# Reading a PAAR-Domain Surface Through the Substitutions of an Antibody Fv

Let us start with the surface that the antibody covers. It has two parts: a patch of strands, with glycines, threonines and an arginine, and a neighbouring loop that carries a phenylalanine, a leucine, two cysteines, prolines and a lysine. It is a mixed face, part greasy, part polar, with some positive charge. It belongs to a PAAR domain-containing protein from Paraburkholderia, a member of a family known for capping the spike of type VI secretion systems.

The target, possibly one domain of the protein, reads: MAERAHIYEGDHTTAGGTVADGIDGTGYNGRRMGYIGAHVTCPACGTTGRIGKNGERFEQDWYGKVPALEGDFCLCACNPKPALIASLHAWAVGDGREDG

The binder is an antibody Fv, and its starting heavy-chain and light-chain sequences are: VH: QVQLVQSGAEVKKPGASVKVSCKASGYNLTDYFLHWVRQAPGQRLEWMGWIDPEQGKTRYSQKFQDRVTITRDTSTTTAYMELSSLRSEDTAVYYCALFIYDEDGDYYGIWGQGTMVTVSS VL: DIVMTQSPDSLAVSLGERATINCKSSQSLLYSVDQKNYLAWYQQKPGQPPNLLIYWASTRASGVPDRFSGSGSGTDFTLTISSLQAEDVAVYYCHQFYGQELTFGGGTKVEIK

Backbone model:
């Protein structure tokens, strides 16, 4: 089972984008946890996307929001969608994917 | 219900311009990029471009880049496509559409009813 | 641009029989990050806009009858109508949303034999 790190506010995408939102009441070293639907800026296409799921996850909702994981997508105007890159691997969860 | 309702048919002369409207309802216009696609009689669908309605940013197909302008008015929840320097080969049905890749990984294609634009002498 | 090529251009099928439509892309539509094929199928009836049938190459859109199925991966894709009904007379288009410019196949007209 592959473990995927949580995404935090300020984390980047493979297209140089930046996670611009997080879950109030959460954080690690002053940065809130990113979540599915959080805004992500994207300089490659010049639009703001939202975080979308890449695969299922077993993590509980946090204040009604689903935490984002490394490899989730920035749903901006880029095709194909850029992937999120975790900067912090202190907290990770299983996503149901197996190591290949 | 998500709906896209377009303006009525137009007849234009070569060299004129046409501006087609697309009224969005049943969702927040700024939630999704809005696309324009045309279909000449008996021909395949051709993508013309998109607009990010939140910020007004656009991207155009290289084929139409010099002649198409896509805009929006968020207060009336309406998008517009203007095509200039019309030629007879621009005779087509013009569609607005949403091609939505949602946050759960599902994909949707939602289309307006189409607007026939006829370019003739 | 990613060129989409459909075959055949037209197809006549008896009611209740199988219709098979092929679509080929000029490059792979498989995205390595999520292992999905960024291909959709649309049905278009005369005087109507296109209607989504299939996405991710094989996932049936909501409300689409079970007789419609999609298969294939990479560059070669197939739409199958397992038992053609009268209301299935339409033009069918494949559509890729992998590339920055969205492109469509030339269409396949399906008629009752």
């Amino acid at each position: 089972m592959a473990e995927r790190a949580h995404i935090y506010e300020g984390d980047h995408t493979t297209a140089g984008g930046t996670v611009a939102d997080g879950i109030d009441g959460t954080g690690y070293n002053g940065r809130r946890m990113g979540y599915i639907g959080a805004h992500v800026t994207c300089p490659a296409c010049g639009t703001t996307g939202r975080i979308g799921k890449n695969g299922e996850r077993f993590e509980q909702d946090w204040y009604g929001k689903v935490p984002a994981l490394e490899g989730d997508f920035c749903l901006c105007a880029c095709n194909p969608k850029p992937a999120l890159i975790a900067s912090l691997h202190a907290w990770a969860v299983g996503d149901g994917r197996e190591d290949g | 219900q998500v709906q896209l309702v377009q303006s009525g048919a137009e007849v234009k002369k070569p060299g004129a311009s046409v501006k087609v409207s697309c009224k969005a309802s049943g969702y927040n216009l700024t939630d999704y990029f809005l696309h324009w696609v045309r279909q000449a009689p008996g021909q395949r669908l051709e993508w013309m471009g998109w607009i990010d309605p939140e910020q007004g940013k656009t991207r155009y197909s290289q084929k139409f880049q010099d002649r198409v302008t896509i805009t929006r008015d968020t207060s009336t929840t309406t998008a517009y496509m203007e095509l200039s320097s019309l030629r007879s080969e621009d005779t087509a049905v013009y569609y607005c559409a949403l091609f939505i890749y949602d946050e759960d990984g599902d994909y949707y294609g939602i289309w307006g009813q189409g607007t026939m634009v006829t370019v003739s002498s | 641009d990613i060129v989409m090529t459909q075959s055949p251009d037209s197809l006549a099928v008896s009611l209740g029989e199988r219709a098979t439509i092929n679509c080929k892309s000029s490059q792979s539509l498989l995205y390595s990050v999520d292992q999905k094929n960024y291909l959709a199928w649309y049905q278009q009836k005369p005087g109507q806009p296109p209607n989504l049938l299939i996405y991710w190459a094989s996932t049936r859109a909501s409300g689409v009858p079970d007789r419609f199925s999609g298969s294939g991966s990479g560059t070669d894709f197939t739409l199958t109508i397992s038992s053609l009904q009268a209301e299935d007379v339409a033009v069918y288009y494949c559509h890729q949303f992998y590339g920055q410019e969205l492109t469509f196949g030339g269409g396949t007209k399906v008629e009752i034999k």

Residues are numbered sequentially along each chain shown. Everything here, structures and outcomes alike, is computed from modelled interfaces; nothing is measured at the bench.

In the starting model, heavy-chain Phe33 and Trp50 sit against target Thr47 and Ala77. Heavy-chain Tyr101 lies on target Leu75 and Lys81, while heavy-chain Glu103 and Asp104 form salt bridges with target Arg50 and Lys53. The light-chain covers the rest of the loop: Tyr31, Val33 and Asp34 meet target Phe73, and Tyr98 rests on target Pro80. This is our first best design so far, and each mutant is compared with the best design at that moment.

## Light-chain: threonine in place of Asp34

Benchmarked against the best design so far, the variant with threonine in place of light-chain Asp34 is predicted to rank far lower for binding, so it is set aside. Asp34 is in the first light-chain loop, against target Phe73. With threonine, the model no longer settles on a trustworthy placement. Threonine is also small and polar, but it lacks aspartate's flat, polar end group, and that may be what is missed.

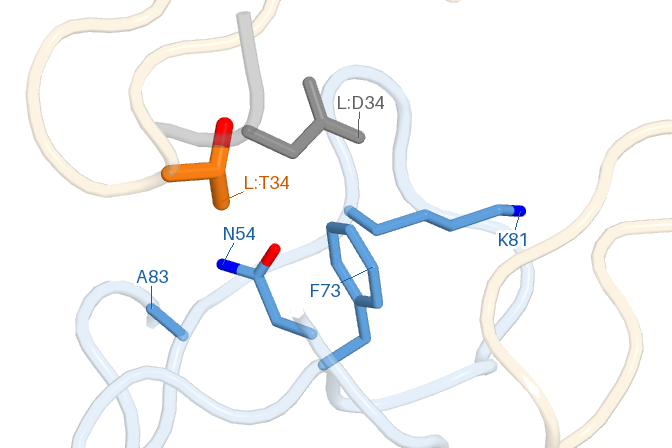
Close-up of threonine (orange) in place of light-chain Asp34 (gray), with target Asn54, Phe73, Lys81 and Ala83 in blue. Only one of the repeated predictions is pictured each time, with dashes for its possible hydrogen bonds; the text goes by what most predictions agree on, which may be fewer bonds.

## Light-chain: glutamine in place of Tyr98, tyrosine in place of Gln100

Owing to glutamine in place of light-chain Tyr98 and tyrosine in place of Gln100, the complex is predicted to weaken greatly, and the best design so far stays. Both residues are in the third light-chain loop. Tyr98 lies on target Pro80, and Gln100 only grazes target Asn79. In the mutant neither has a reliable position. Losing the aromatic ring beside the proline is a plausible cause, but the pair cannot be separated.

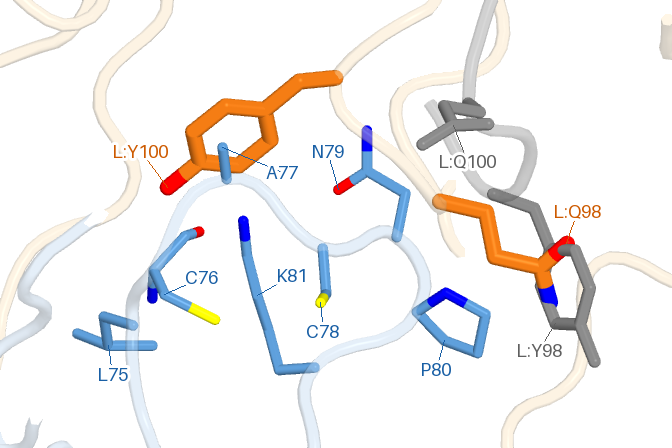
Glutamine in place of light-chain Tyr98 and tyrosine in place of Gln100, laid onto the earlier design's pose, with target Leu75 to Lys81 nearby.

## Heavy-chain: leucine in place of Asp52, aspartate in place of Gln55

Should leucine replace heavy-chain Asp52 and aspartate replace Gln55, the target is predicted to be held about equally tightly. The mutant offers no advance and is not carried forward. Both positions, in the second heavy-chain loop, touch the target only lightly: Asp52 near Thr47 and Thr48, Gln55 near Gly46 and Thr48. Those touches vanish, and heavy-chain Glu103 also loses its contact with target Ile36. Such slight contacts probably contribute little, though two opposing effects could also cancel.

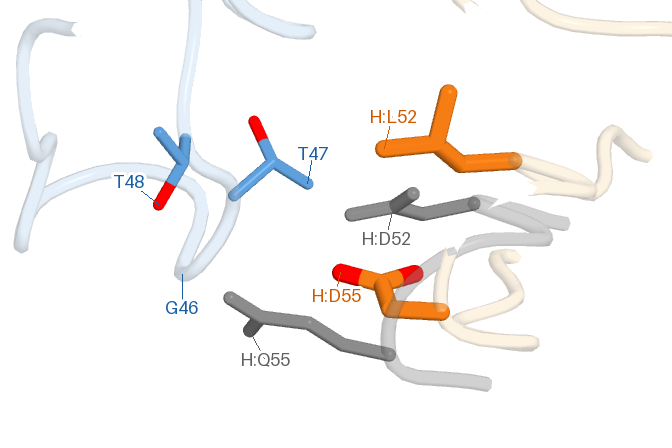
Close-up of leucine in place of heavy-chain Asp52 and aspartate in place of Gln55, with target Gly46, Thr47 and Thr48.

## Heavy-chain: lysine in place of Asp102; light-chain: serine in place of Tyr31

For lysine in place of heavy-chain Asp102 together with serine in place of light-chain Tyr31, predicted binding to the target is much lower, and the mutant is dropped. Tyr31 does a lot in the best design so far: it covers target Phe73, Pro80 and Lys81, and its side chain hydrogen-bonds to the backbone of Lys81. Asp102 merely brushes target Leu75. No dependable pose remains for the mutant. Serine is too small to replace the tyrosine ring, which may explain much of the loss, but the lysine reverses a charge at the same time.

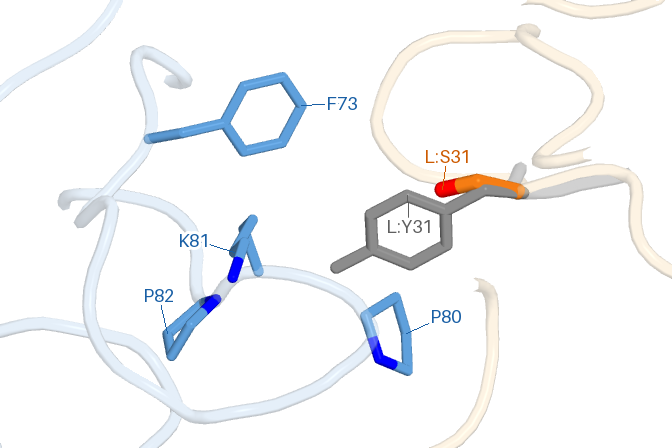
Serine in place of light-chain Tyr31, laid onto the earlier design's pose, with target Phe73, Pro80, Lys81 and Pro82.

## Heavy-chain: asparagine in place of Asp102; light-chain: serine in place of Val33, valine in place of Gly99

Benchmarked against the best design so far, the variant with asparagine in place of heavy-chain Asp102, serine in place of light-chain Val33 and valine in place of light-chain Gly99 is predicted to rank far lower. It is not kept. Val33 packs against target Phe73 and Ala83, and its backbone hydrogen-bonds to target Asn54. The backbone of Gly99 hydrogen-bonds to target Asn79. The model cannot place the mutant with confidence. Serine gives up greasy surface and valine adds bulk where there was none; either could hurt, and three substitutions made together cannot say which does.

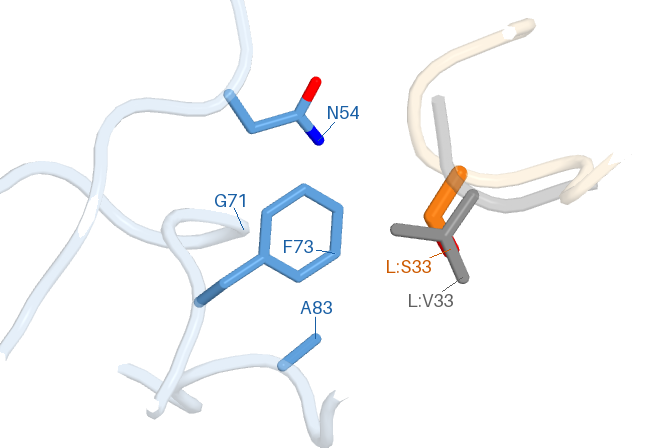
Serine in place of light-chain Val33, laid onto the earlier design's pose, with target Asn54, Gly71, Phe73 and Ala83.

## Light-chain: isoleucine in place of Val33, tryptophan in place of Tyr38

Owing to isoleucine in place of light-chain Val33 and tryptophan in place of Tyr38, the complex is predicted to strengthen, and both substitutions are carried forward. Ile33 keeps the backbone hydrogen bond to target Asn54 and the packing on Phe73, though not the contact with Ala83. Tyr38 has no steady contact with the target, whereas Trp38 lies on Pro80 and Lys81. The broader aromatic surface there is a likely contributor, but the two substitutions are not tested apart.

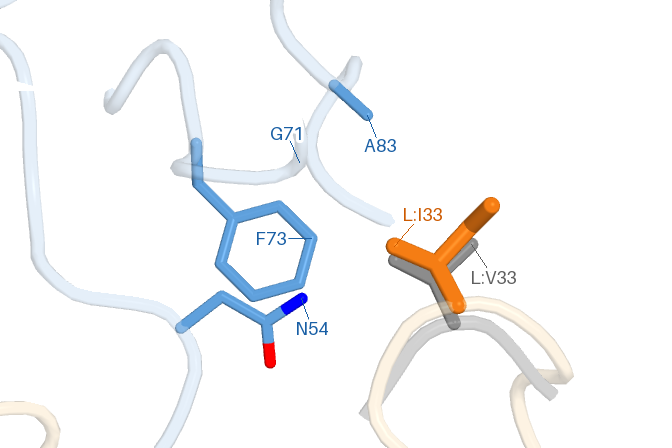
Close-up of isoleucine in place of light-chain Val33, with target Asn54, Gly71, Phe73 and Ala83.

## Light-chain: isoleucine in place of Asp34

Should isoleucine replace light-chain Asp34, the target is predicted to be held far more weakly, and the best design so far stands. Asp34 still packs on target Phe73, so one might think a greasy residue would suit it. The model, however, finds no convincing arrangement for the mutant. Isoleucine has no polar group at all, which suggests that contact with the phenylalanine is not this position's only job.

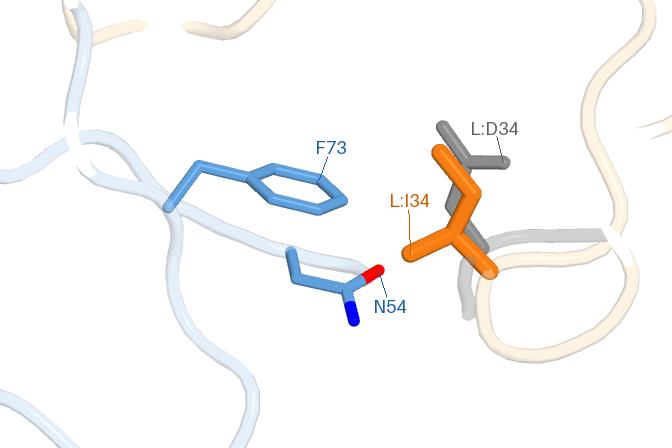
Isoleucine in place of light-chain Asp34, laid onto the earlier design's pose, with target Asn54 and Phe73.

## Light-chain: tryptophan in place of Asp34, glutamine in place of Phe97

For tryptophan in place of light-chain Asp34 with glutamine in place of Phe97, predicted binding is much lower, and neither substitution is kept. Asp34 sits on target Phe73; Phe97, in the third light-chain loop, makes only a faint contact with target Asn79. Neither new residue has a pose we can rely on. Tryptophan is far larger than aspartate, so crowding is a reasonable suspicion, with the change at Phe97 as a possible accomplice.

## Heavy-chain: tryptophan in place of Asp102

Benchmarked against the best design so far, the variant with tryptophan in place of heavy-chain Asp102 is predicted to rank far lower for binding, and it goes no further. This time the substitution at Asp102 stands alone, so the loss belongs to it. The aspartate, in the third heavy-chain loop, barely reaches target Leu75, and that contact is too slight to explain so large an effect. Loss of the negative charge is one possibility; the mutant's pose is too uncertain to tell us more.

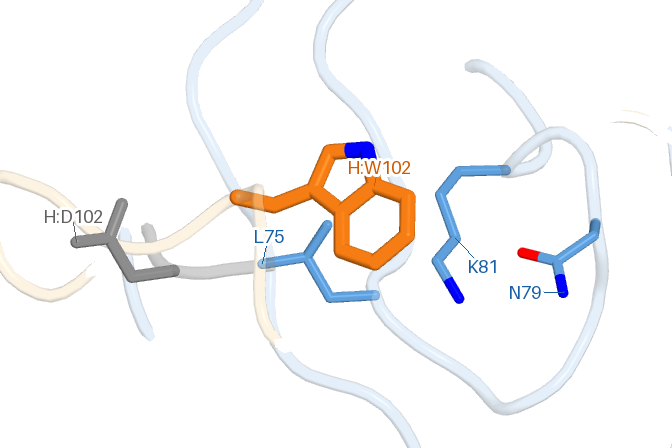
Tryptophan in place of heavy-chain Asp102, laid onto the earlier design's pose, with target Leu75, Asn79 and Lys81.

## Heavy-chain: leucine in place of Phe33; light-chain: phenylalanine in place of Gly99

Owing to leucine in place of heavy-chain Phe33 and phenylalanine in place of light-chain Gly99, the complex is predicted to weaken greatly, and the mutant is discarded. Phe33, in the first heavy-chain loop, packs on target Thr47, Cys76 and Ala77. Gly99 lies close to target Asn79. The mutant has no well-defined interface. Leucine stays greasy but loses the aromatic ring, while phenylalanine puts a large group where glycine had none; both are credible causes.

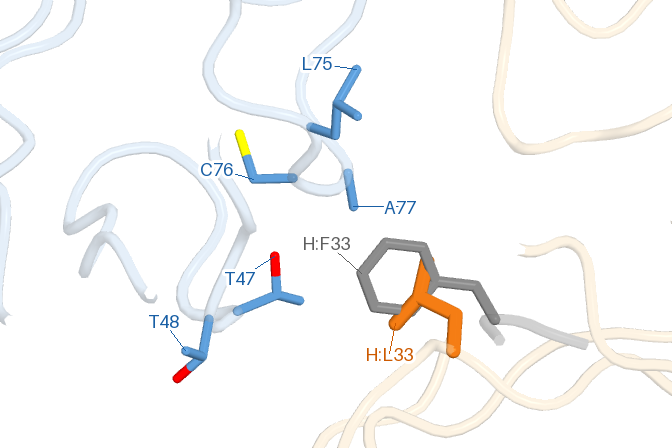
Close-up of leucine in place of heavy-chain Phe33, with target Thr47, Thr48, Leu75, Cys76 and Ala77.

## Heavy-chain: tryptophan in place of Phe33, glutamate in place of Arg59; light-chain: asparagine in place of Tyr98

Should tryptophan replace heavy-chain Phe33, glutamate replace Arg59 and asparagine replace light-chain Tyr98, the target is predicted to be held far more weakly. The best design so far is unchanged. Phe33 has its contacts with target Thr47, Cys76 and Ala77 to lose, and Tyr98 its place on Pro80; Arg59 has no steady contact. The model gives no trustworthy pose to compare. Tryptophan keeps aromaticity but may be too big, and asparagine again removes the ring from the proline. The blame remains shared.

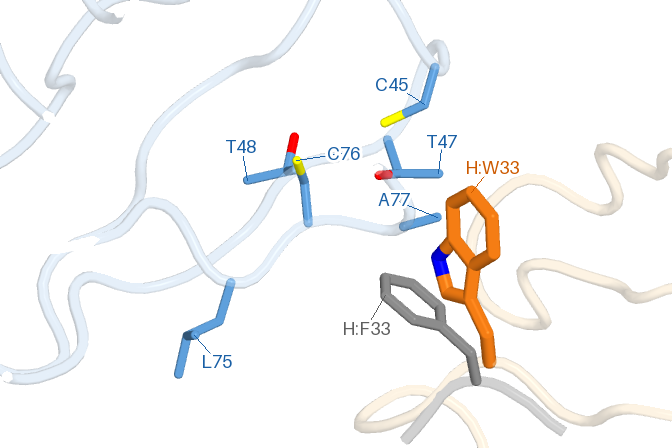
Tryptophan in place of heavy-chain Phe33, laid onto the earlier design's pose, with target Cys45, Thr47, Thr48, Leu75, Cys76 and Ala77.

## Heavy-chain: phenylalanine in place of Tyr101; light-chain: asparagine in place of Asp34

For phenylalanine in place of heavy-chain Tyr101 and asparagine in place of light-chain Asp34, predicted binding is about steady, so the mutant is not adopted. Phe101 keeps Tyr101's contacts with target Leu75 and Lys81 and adds Phe73. Asn34 stays on Phe73, and light-chain Trp38 reaches Phe73 too. Asparagine closely matches aspartate in size and polarity but has no charge, so the charge may not be essential at this position. The extra contacts bring no clear predicted gain.

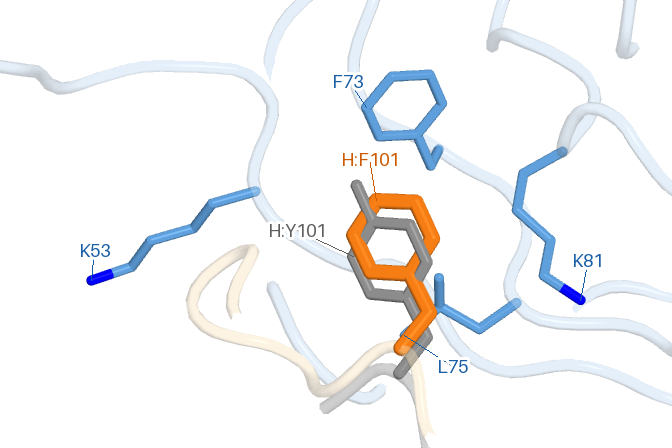
Close-up of phenylalanine in place of heavy-chain Tyr101, with target Lys53, Phe73, Leu75 and Lys81.

## Heavy-chain: glutamine in place of Tyr101; light-chain: arginine in place of Tyr98, methionine in place of Gly99

Benchmarked against the best design so far, the variant with glutamine in place of heavy-chain Tyr101, arginine in place of light-chain Tyr98 and methionine in place of light-chain Gly99 is predicted to rank far lower, and it is left behind. Tyr101 covers target Leu75 and Lys81, Tyr98 covers Pro80, and Gly99 skims Asn79. All three lose a definable position. Arginine is charged and not aromatic, a doubtful partner for proline, but this mutant does not isolate its effect.

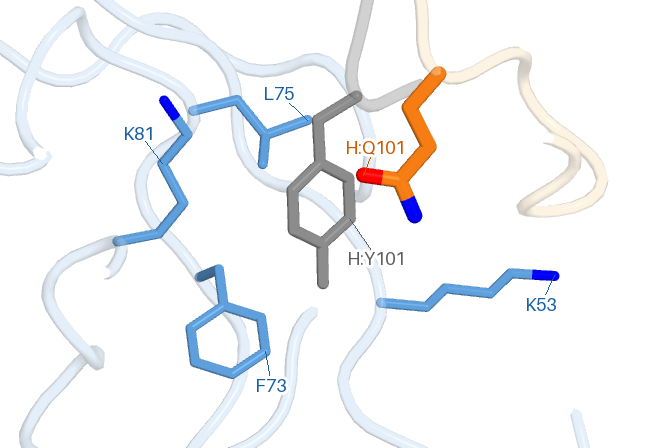
Glutamine in place of heavy-chain Tyr101, laid onto the earlier design's pose, with target Lys53, Phe73, Leu75 and Lys81.

## Heavy-chain: histidine in place of Phe33; light-chain: tryptophan in place of Asp34

Owing to histidine in place of heavy-chain Phe33 and tryptophan in place of light-chain Asp34, the complex is predicted to weaken greatly, and neither is retained. Phe33 is the greasy contact to target Thr47, Cys76 and Ala77, and Asp34 the neighbour of Phe73. No settled interface emerges. Histidine has a ring, but a more polar one, which may suit this patch poorly; the bulky tryptophan may do harm as well.

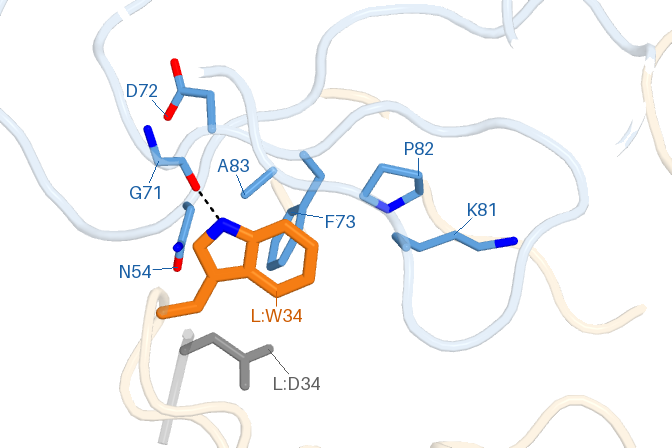
Close-up of tryptophan in place of light-chain Asp34, with target Asn54, Gly71, Asp72, Phe73, Lys81, Pro82 and Ala83.

## Heavy-chain: lysine in place of Asp52; light-chain: threonine in place of Asp34, aspartate in place of Gly99

Should lysine replace heavy-chain Asp52, threonine replace light-chain Asp34 and aspartate replace light-chain Gly99, the target is predicted to be held far more weakly, and the mutant is rejected. In the best design so far, Asp52 packs on target Thr47, Asp34 on Phe73, and Gly99 sits by Asn79. The new contacts cannot be read with any confidence. Threonine alone at light-chain position 34 already goes with a large loss, so it may suffice here, leaving the other two unresolved.

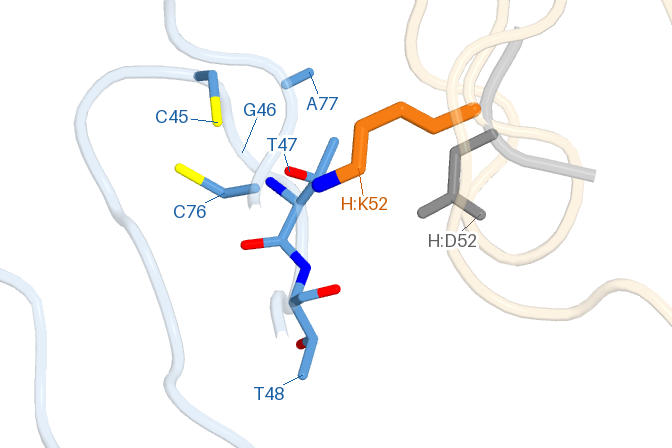
Lysine in place of heavy-chain Asp52, laid onto the earlier design's pose, with target Cys45 to Thr48, Cys76 and Ala77.

## Light-chain: tyrosine in place of Asp34

For tyrosine in place of light-chain Asp34, predicted binding to the target is much lower, and the best design so far holds. This is a lone substitution. An aromatic ring near target Phe73 sounds attractive, yet the modelled complex loses its reliable pose. Tyrosine's size is a likely problem, since it must fit where a small aspartate sat.

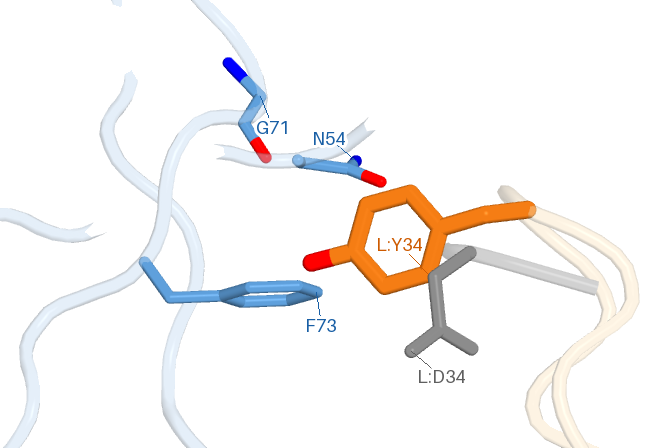
Tyrosine in place of light-chain Asp34, laid onto the earlier design's pose, with target Asn54, Gly71 and Phe73.

## Heavy-chain: glutamate in place of Tyr32, asparagine in place of Tyr101, leucine in place of Glu103

Benchmarked against the best design so far, the variant with glutamate in place of heavy-chain Tyr32, asparagine in place of Tyr101 and leucine in place of Glu103 is predicted to rank far higher for binding. All three are carried forward. Position 32 has no steady target contact before or after. Asn101 keeps target Lys81 but gives up Leu75. Leu103 keeps Gly37 and the backbone hydrogen bond with Lys53, and trades Ile36 for Arg50. Light-chain Trp38 also gains Phe73. Uncharged leucine may be easier to bury than glutamate, but no single substitution can claim the gain.

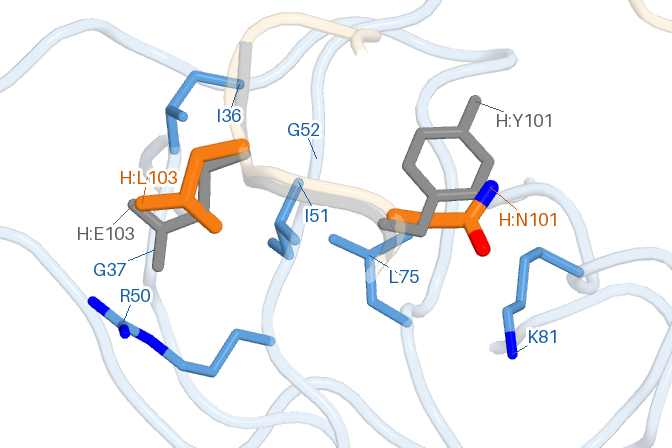
Close-up of asparagine in place of heavy-chain Tyr101 and leucine in place of Glu103, with target Ile36, Gly37, Arg50, Ile51, Gly52, Leu75 and Lys81.

## Heavy-chain: asparagine in place of Asp106

Owing to asparagine in place of heavy-chain Asp106, the complex is predicted to strengthen, and the substitution is kept. Position 106, late in the third heavy-chain loop, has no steady contact with the target in either design. The one visible gain is elsewhere: light-chain Gln100 now packs on target Asn79. Removing a negative charge may have an indirect effect, but the contacts do not show how.

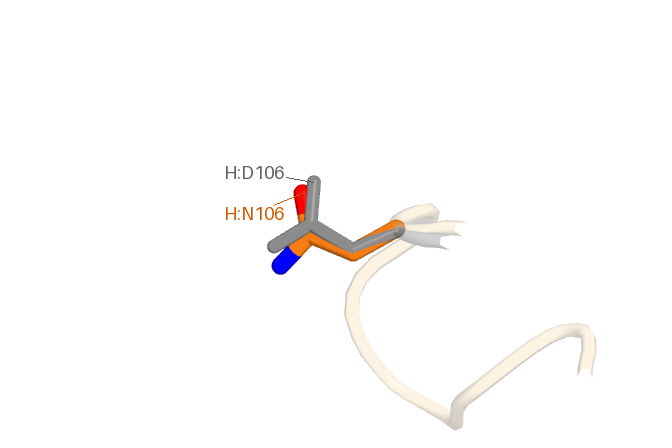
Close-up of asparagine in place of heavy-chain Asp106, with no target residue close enough to be drawn.

## The design that stands at the end

This last mutant is the overall best, predicted to bind far better than the starting design. It carries Glu32, Asn101, Leu103 and Asn106 in the heavy-chain, and Ile33 and Trp38 in the light-chain.

The final heavy-chain and light-chain sequences are: VH: QVQLVQSGAEVKKPGASVKVSCKASGYNLTDEFLHWVRQAPGQRLEWMGWIDPEQGKTRYSQKFQDRVTITRDTSTTTAYMELSSLRSEDTAVYYCALFINDLDGNYYGIWGQGTMVTVSS VL: DIVMTQSPDSLAVSLGERATINCKSSQSLLYSIDQKNWLAWYQQKPGQPPNLLIYWASTRASGVPDRFSGSGSGTDFTLTISSLQAEDVAVYYCHQFYGQELTFGGGTKVEIK

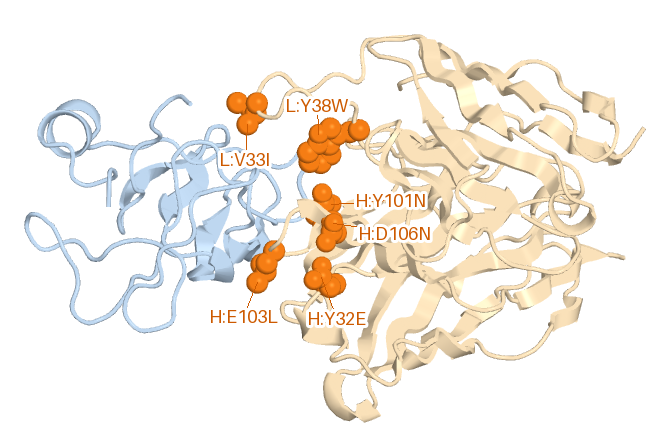
The whole final complex, with the target in pale blue, the binder in pale orange and the side chains that differ from the start as orange spheres.

## What this target wants from a binder

On the strand side, the predictions favor keeping heavy-chain Phe33 against target Thr47, Cys76 and Ala77. Leucine, tryptophan and histidine all appear in much weaker mutants, though always with other substitutions. Heavy-chain Trp50 shares this patch and is never varied. Leucine at heavy-chain position 103 and asparagine at 101 belong to a strongly favored trio, so their separate worth is open.

On the loop side, the predictions favor aromatic residues: light-chain Tyr31 and Trp38 over target Phe73, Pro80 and Lys81, and Tyr98 on Pro80. Isoleucine at light-chain position 33 fits beside Phe73, although its gain is shared with Trp38.

Light-chain position 34 gives the clearest warning. Threonine, isoleucine and tyrosine each bring a large predicted loss on their own, and tryptophan appears only in losing pairs. Aspartate is the safe choice, and asparagine looks tolerable from one paired mutant. Light-chain Gly99 is best left without a side chain: valine, phenylalanine, methionine and aspartate all sit in losing combinations.

Charge needs care. Heavy-chain Asp104 keeps its salt bridge with target Lys53 and is worth preserving. Heavy-chain Asp102 should stay, since tryptophan alone there is predicted to be costly, yet neutralizing Asp106 is predicted to help. So the predictions favor judging each acidic residue by its position, and remembering that a residue which never touches the target can still matter.